Tuning a nanobody against a DUF2237 domain-containing protein

The starting design was a 122-residue nanobody, modelled with all three of its binding loops (CDR1, CDR2 and CDR3) against a DUF2237 domain-containing protein. Every complex here was computed, and every outcome is a prediction from those models rather than a measurement.

Target sequence: MPTPKRSNAKNVLGSDLAVCSMEPMTGFYRDGCCNTGGQDVGLHVVCAEMTADFLEFSRARGNDLSTPMPMYEFPGLKPGDRWCLCAARWKEAYDAGMAPKVHLEATHISALEFASLEELQEFATESN

Starting nanobody: EVQLVESGGGLVQPGGSLTLSCAASGFTFSYYIMAWYRQAPGKKRELVAGINSGGRTNYMDSVKGRFTISRDNAKNSVYLQMNSLRAEDTAVYYCARIENEFHLYDSDFASWGQGTLVTVSS

A model of the two together, with the target as the first chain:
Amino acid sequence: MPTPKRSNAKNVLGSDLAVCSMEPMTGFYRDGCCNTGGQDVGLHVVCAEMTADFLEFSRARGNDLSTPMPMYEFPGLKPGDRWCLCAARWKEAYDAGMAPKVHLEATHISALEFASLEELQEFATESN
Amino acid sequence: EVQLVESGGGLVQPGGSLTLSCAASGFTFSYYIMAWYRQAPGKKRELVAGINSGGRTNYMDSVKGRFTISRDNAKNSVYLQMNSLRAEDTAVYYCARIENEFHLYDSDFASWGQGTLVTVSS
């Protein structure tokens, strides 16, 4: 049985958590949503839209997001893909001037443990 | 160069306590998930506890309520407070920096220290 979704999960705006991406299938639970739970120590909660610059930045910091790893249901990411990124890795990129854009409605409220709403809003996509 | 140096291991009687420390250098400590693993003779290395940069923790079931992981980002240090120790806790304890965000407790994705021996016996 797959892990149940958290039907009452909220985004950083206080509304219901939206789907981040079904293709690639993202989320700690691989259900398309940036949900989190007690076993998600990495806090895979920031719905980020990949750029080539961020992917290379991330690889240089030991977090290779480009190489597929099928044993972990990870398809490898390309520019334009959306992914539920570890909050600390988003914050690392933000502090270095390399942060990708974020989809606030699909970003779980727990991202605020690592970044302020104002910081996330600075990188919000225009329609969100 | 990433360096992780564990200390605080030793011999202790059942029911006793120890505090393990890990001093980290060579990377921006505050961005990384840190963890303690242990390896008993003849067994595979197993996750004991993990802590993210914001202080959220996870523990293996057999240590919940007895062990506490903590970190001090200003001192680049991670700690494991071990209480109510049992013979089954005897192992070499390793500090680990988790290298990527996939399957965060898989040993293939960690940088390791040299380990500190904890022996629990009467």

Residues are numbered sequentially along each chain, without an antibody numbering scheme. In CDR1, Y31 lay against the target's helical residues E92 and D95. In CDR2, N52 gripped the target loop at V41, and R56 formed a salt bridge with target E113. CDR3 reached furthest, with E101 hydrogen bonding to target H44, N63 and C86, and F102 resting on target L65, M69 and F74. Each round edited the parent sequence, meaning the best design so far.

1. The swap of N to L at position 52, in CDR2, was expected to hurt. The asparagine had rested on target V41 and hydrogen bonded to its backbone. Leucine is similar in size but cannot make that bond, which may be why the variant could not be placed reliably.

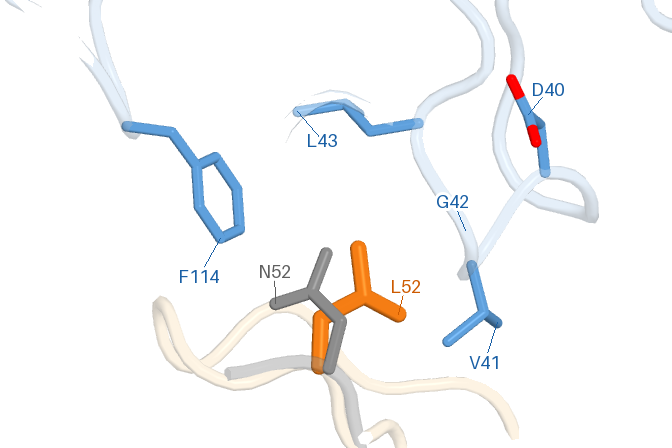
N to L at position 52, laid onto the parent's pose, with the old side chain gray, the new one orange and target residues including V41, L43 and F114 blue. Here and below, any dashes link polar atoms that lie close in one sampled model; the discussion ignores those that don't recur across predictions.

2. Trying N to F at position 52 was also expected to hurt. Again the model settled on no trustworthy pose. With both hydrophobic replacements faring badly, the small polar amide probably offered something that greasy bulk could not.

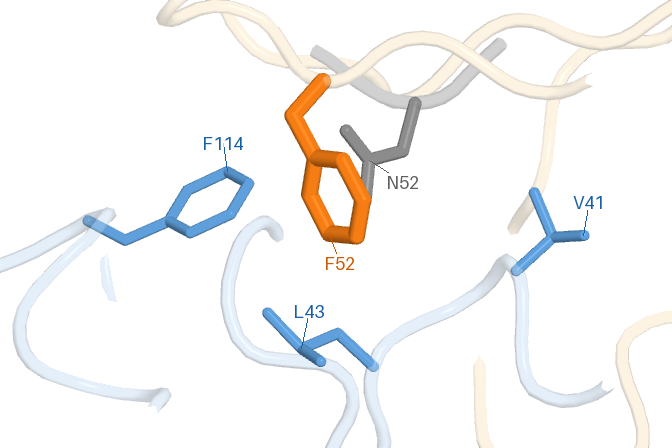
N to F at position 52, beside target V41, L43 and F114.

3. In CDR1, S to R at position 30 was expected to help, and it joined the parent sequence. The serine had no consistent partner, while the arginine grazed target D95. Attraction between opposite charges is plausible, but so faint a contact explains little.

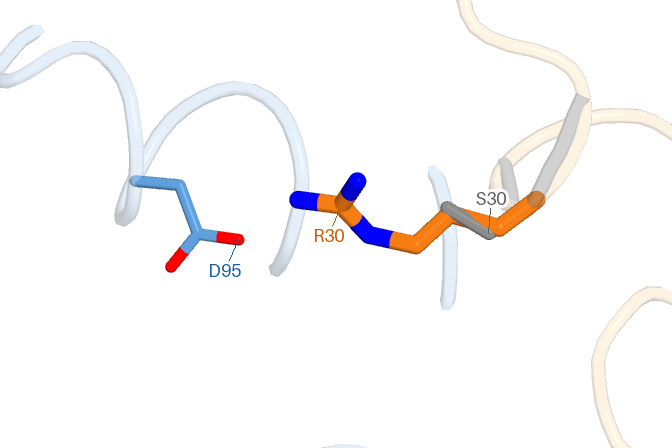
S to R at position 30, near target D95.

4. This round paired I to G at position 33, in CDR1, with S to R at position 53, in CDR2, and was expected to hurt badly. The isoleucine had leaned on target V41, and the serine had skimmed target A88 and F114. No dependable pose emerged. Lost packing, added bulk or both could have been responsible.

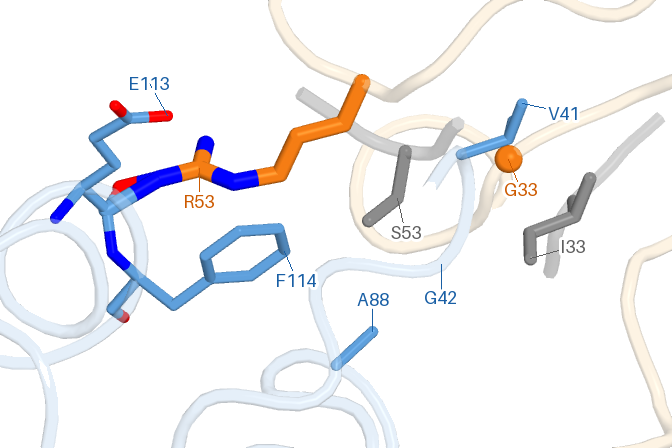
I to G at position 33 and S to R at position 53, with target V41, A88 and F114.

5. Changing Y to F at position 105, in CDR3, was expected to help and was carried forward. Both rings sat against target V41, so the contacts did not explain the gain. Perhaps a ring without a hydroxyl better suited the nonpolar valine.

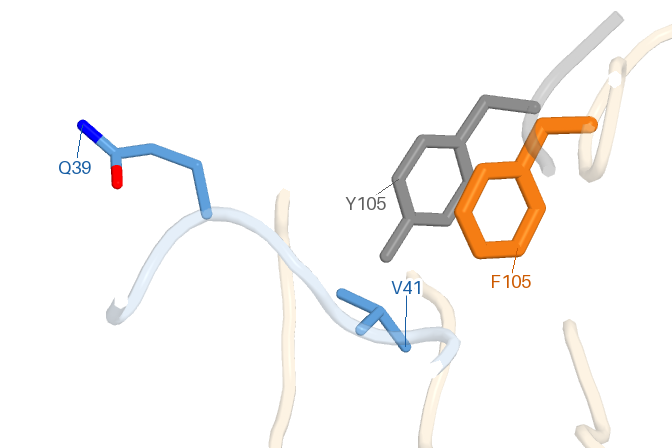
Y to F at position 105, next to target Q39 and V41.

6. Together, Y to R at position 31 and R to Y at position 56 were expected to hurt severely. The binder's Y31 had covered target K91, E92 and D95, hydrogen bonding to the last. In this model of the parent, R56 bonded to the backbone of target G37. The variant had no reliable placement, and the damage could not be assigned to either swap.

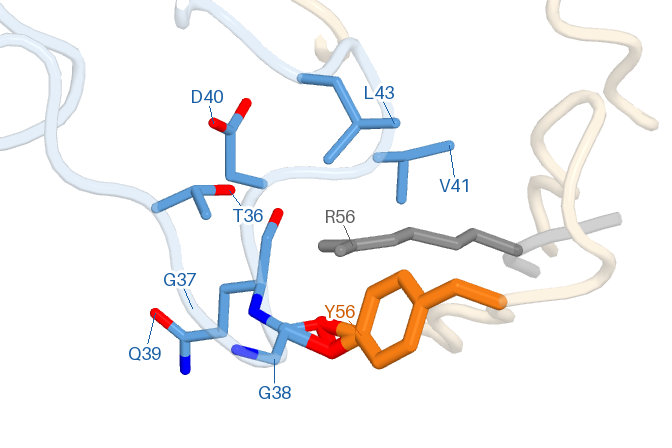
R to Y at position 56, with target G37, V41 and L43.

7. On its own, R to S at position 56 was expected to hurt. The short serine lost the bond to target G37 and found no lasting substitute, suggesting that arginine's reach mattered. New packing between binder E101 and target L65 did not make up the difference.

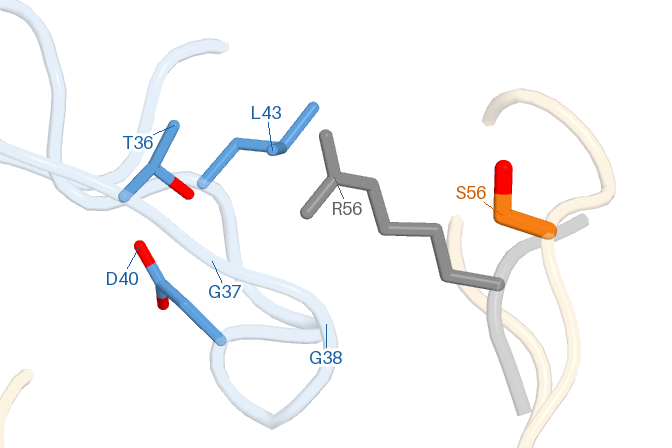
R to S at position 56, near target G37, D40 and L43.

8. Two CDR3 swaps, N to R at position 100 and F to I at position 102, were expected to help, and both were kept. The asparagine had only brushed target G62 and N63, whereas arginine settled against N63. At 102, packing shifted from target L65, M69 and F74 to Y72, F74 and W83. A branched side chain may fit well among those aromatics, though either swap could have supplied the gain.

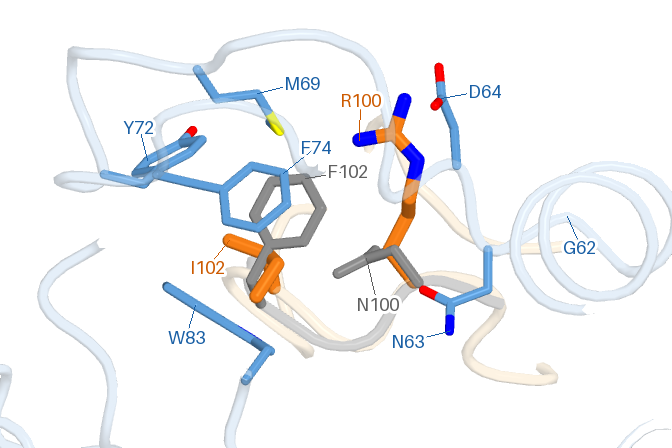
N to R at position 100 and F to I at position 102, with target N63, Y72, F74 and W83.

9. Combining R to K at position 100 with F to M at position 105 was expected to hurt a great deal. Lysine traded packing on target N63 for a hydrogen bond to the G62 backbone, and methionine let go of target V41. Binder F109 gained target Y72, but binder Y32 lost its bond to E92 and I102 lost W83. The flexible methionine may have been a poor stand-in for a ring, although its effect was not isolated.

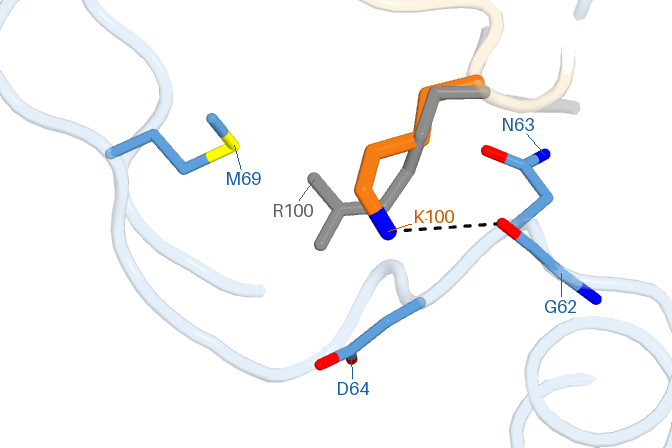
R to K at position 100, beside target G62, N63 and D64.

10. Next came S to N at position 53 with E to H at position 101, a pairing expected to hurt heavily. The serine sat at the fringe of the contact, but the glutamate was tucked among target N63, L65, L85 and C86. Its backbone bonded to H44 and N63, and its side chain to N63 and the C86 backbone. The variant gave no convincing pose. Histidine probably could not sustain that network, though the other swap may have contributed.

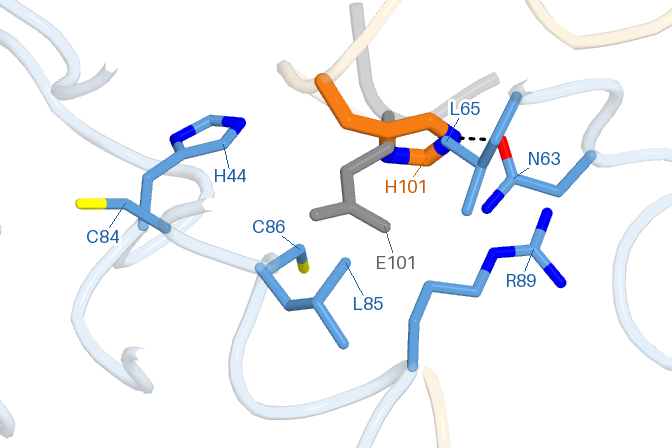
E to H at position 101, among target H44, N63, L65 and C86.

11. Tested alone, S to R at position 53 was expected to hurt badly. Where serine had skimmed target A88 and F114, arginine left the pose unresolved, possibly for lack of room. This swap could therefore have accounted for round 4 by itself.

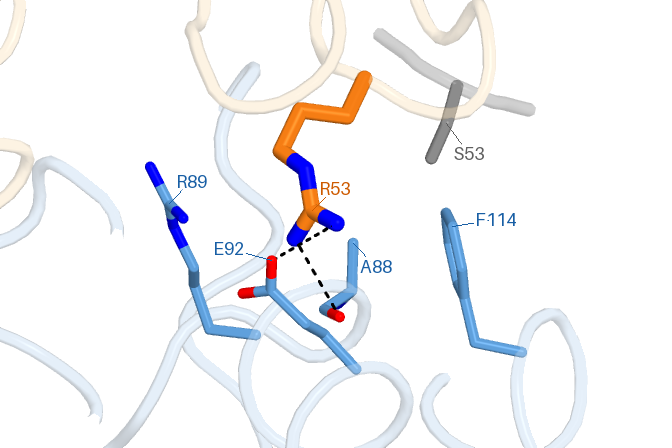
S to R at position 53, facing target A88, R89, E92 and F114.

12. In CDR1, Y to W at position 32 was expected to hurt sharply. Tryptophan spread over target R61, G62 and R89 but gave up tyrosine's hydrogen bond to E92. Binder E99 also lost its backbone bond to target R89, and I102 left target W83. A new salt bridge from binder R100 to D64 and packing from F109 onto Y72 did not compensate. The larger ring seems to have disturbed its neighbours.

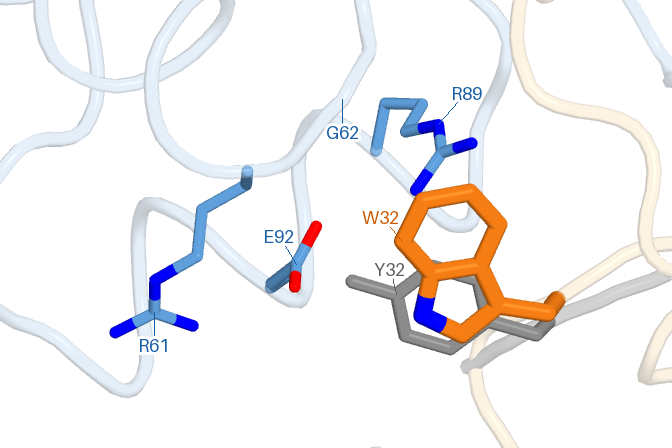
Y to W at position 32, with target R61, G62, R89 and E92.

13. The pair of R to Y at position 56 and I to E at position 98, in CDR3, was expected to hurt greatly. Tyrosine stayed on target L43 but lacked the salt bridge to E113 that arginine made in this parent. Glutamate, like isoleucine, hardly reached target R89. Elsewhere, binder I102 and H103 gained packing while L104 and F109 lost some. Losing the charge pair was a plausible cost, but the swaps were not separated.

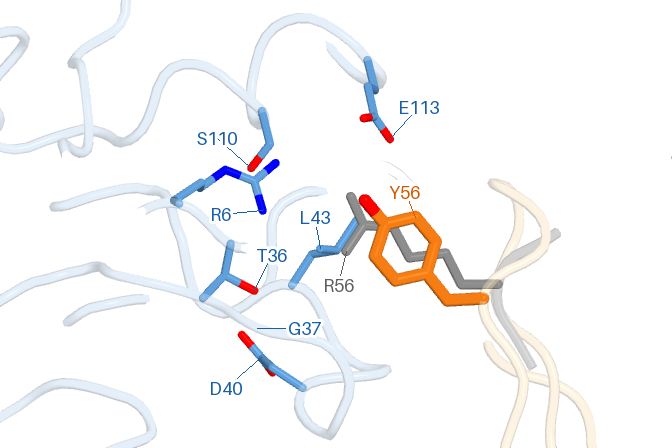
R to Y at position 56, near target L43, S110 and E113.

14. Swapping S to G at position 53 and E to D at position 99, in CDR3, was expected to help, and both entered the parent sequence. Glycine just brushed target F114. Aspartate kept the backbone bond to target R89 and added packing on G62, while binder I102 picked up target L65. Shorter side chains may have allowed a closer fit, though neither swap can take sole credit.

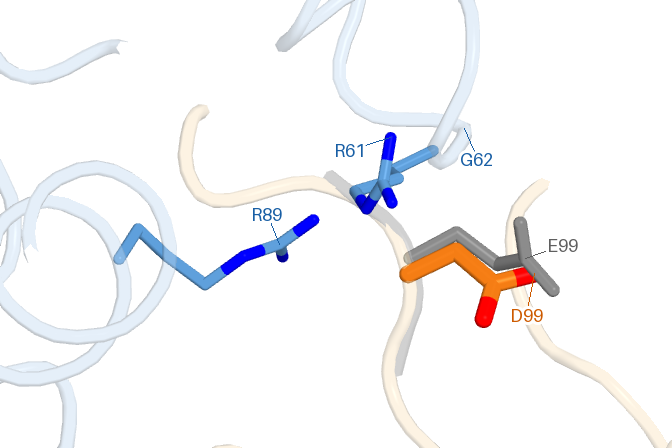
E to D at position 99, beside target R61, G62 and R89.

15. With I to L at position 33, little change was expected, and the parent sequence stayed. Both side chains rested on target V41, as suits such similar hydrophobic residues. Binder R100 gained packing on target D64, while E101 lost a bond to N63 and I102 slipped off L65.

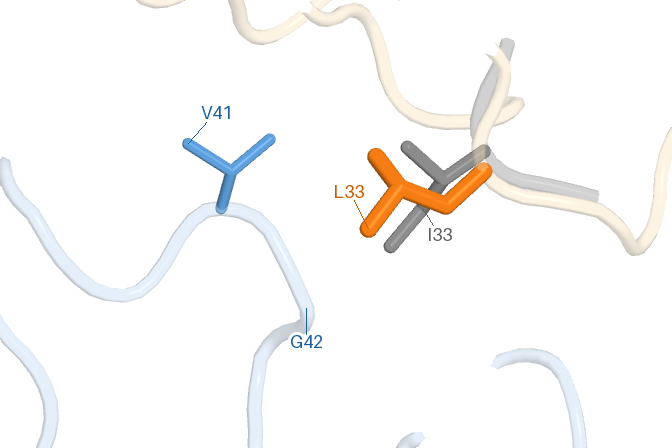
I to L at position 33, by target V41 and G42.

16. Reverting R to S at position 30 was expected to make little difference, so arginine remained. It had lightly touched target D95 and F114, and serine still grazed F114. The advantage from round 3 was no longer evident in this background.

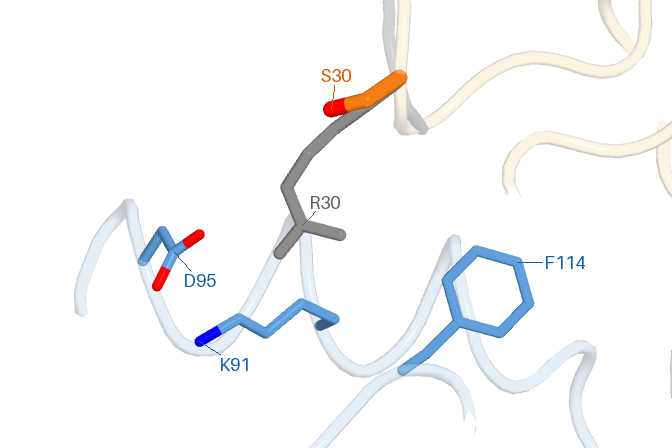
R to S at position 30, with target K91, D95 and F114.

The best design came from round 14 and was predicted to bind far better than the start. It carried R30, G53, D99, R100, I102 and F105, and its interface was modelled with confidence.

Final nanobody: EVQLVESGGGLVQPGGSLTLSCAASGFTFRYYIMAWYRQAPGKKRELVAGINGGGRTNYMDSVKGRFTISRDNAKNSVYLQMNSLRAEDTAVYYCARIDREIHLFDSDFASWGQGTLVTVSS

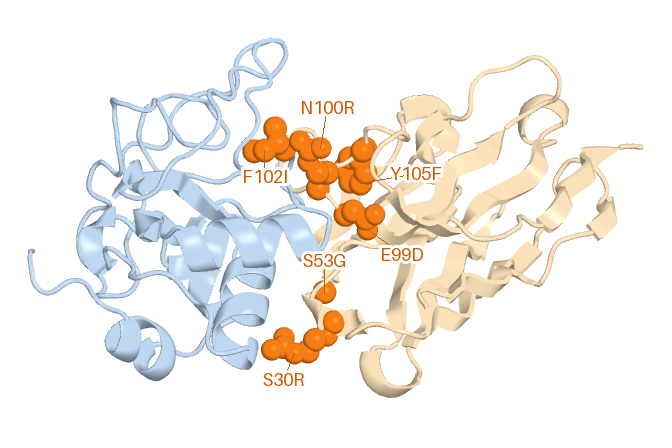
The final complex, with the target pale blue, the binder pale orange and side chains that differ from the start as orange spheres.

Against this target, the predictions favor a CDR3 with glutamate at 101, hydrogen bonded into the site formed by target H44, N63 and C86. Around it, they favor phenylalanine at 105 against target V41, and isoleucine at 102 on the hydrophobic patch of L65, M69, F74 and W83. That isoleucine, like the binder's G53, D99 and R100, helped only as part of a pair.

In the other loops, the predictions favor tyrosines at 31 and 32 bonding to target D95 and E92, isoleucine or leucine at 33, asparagine at 52 for the target's V41 backbone, and arginine at 56 within reach of target E113. Position 53 appears to need a small residue, while position 30 looks tolerant. The changes to avoid are added bulk at 32 or 53, hydrophobic replacements at 52, and the loss of the long, charged side chain at 56.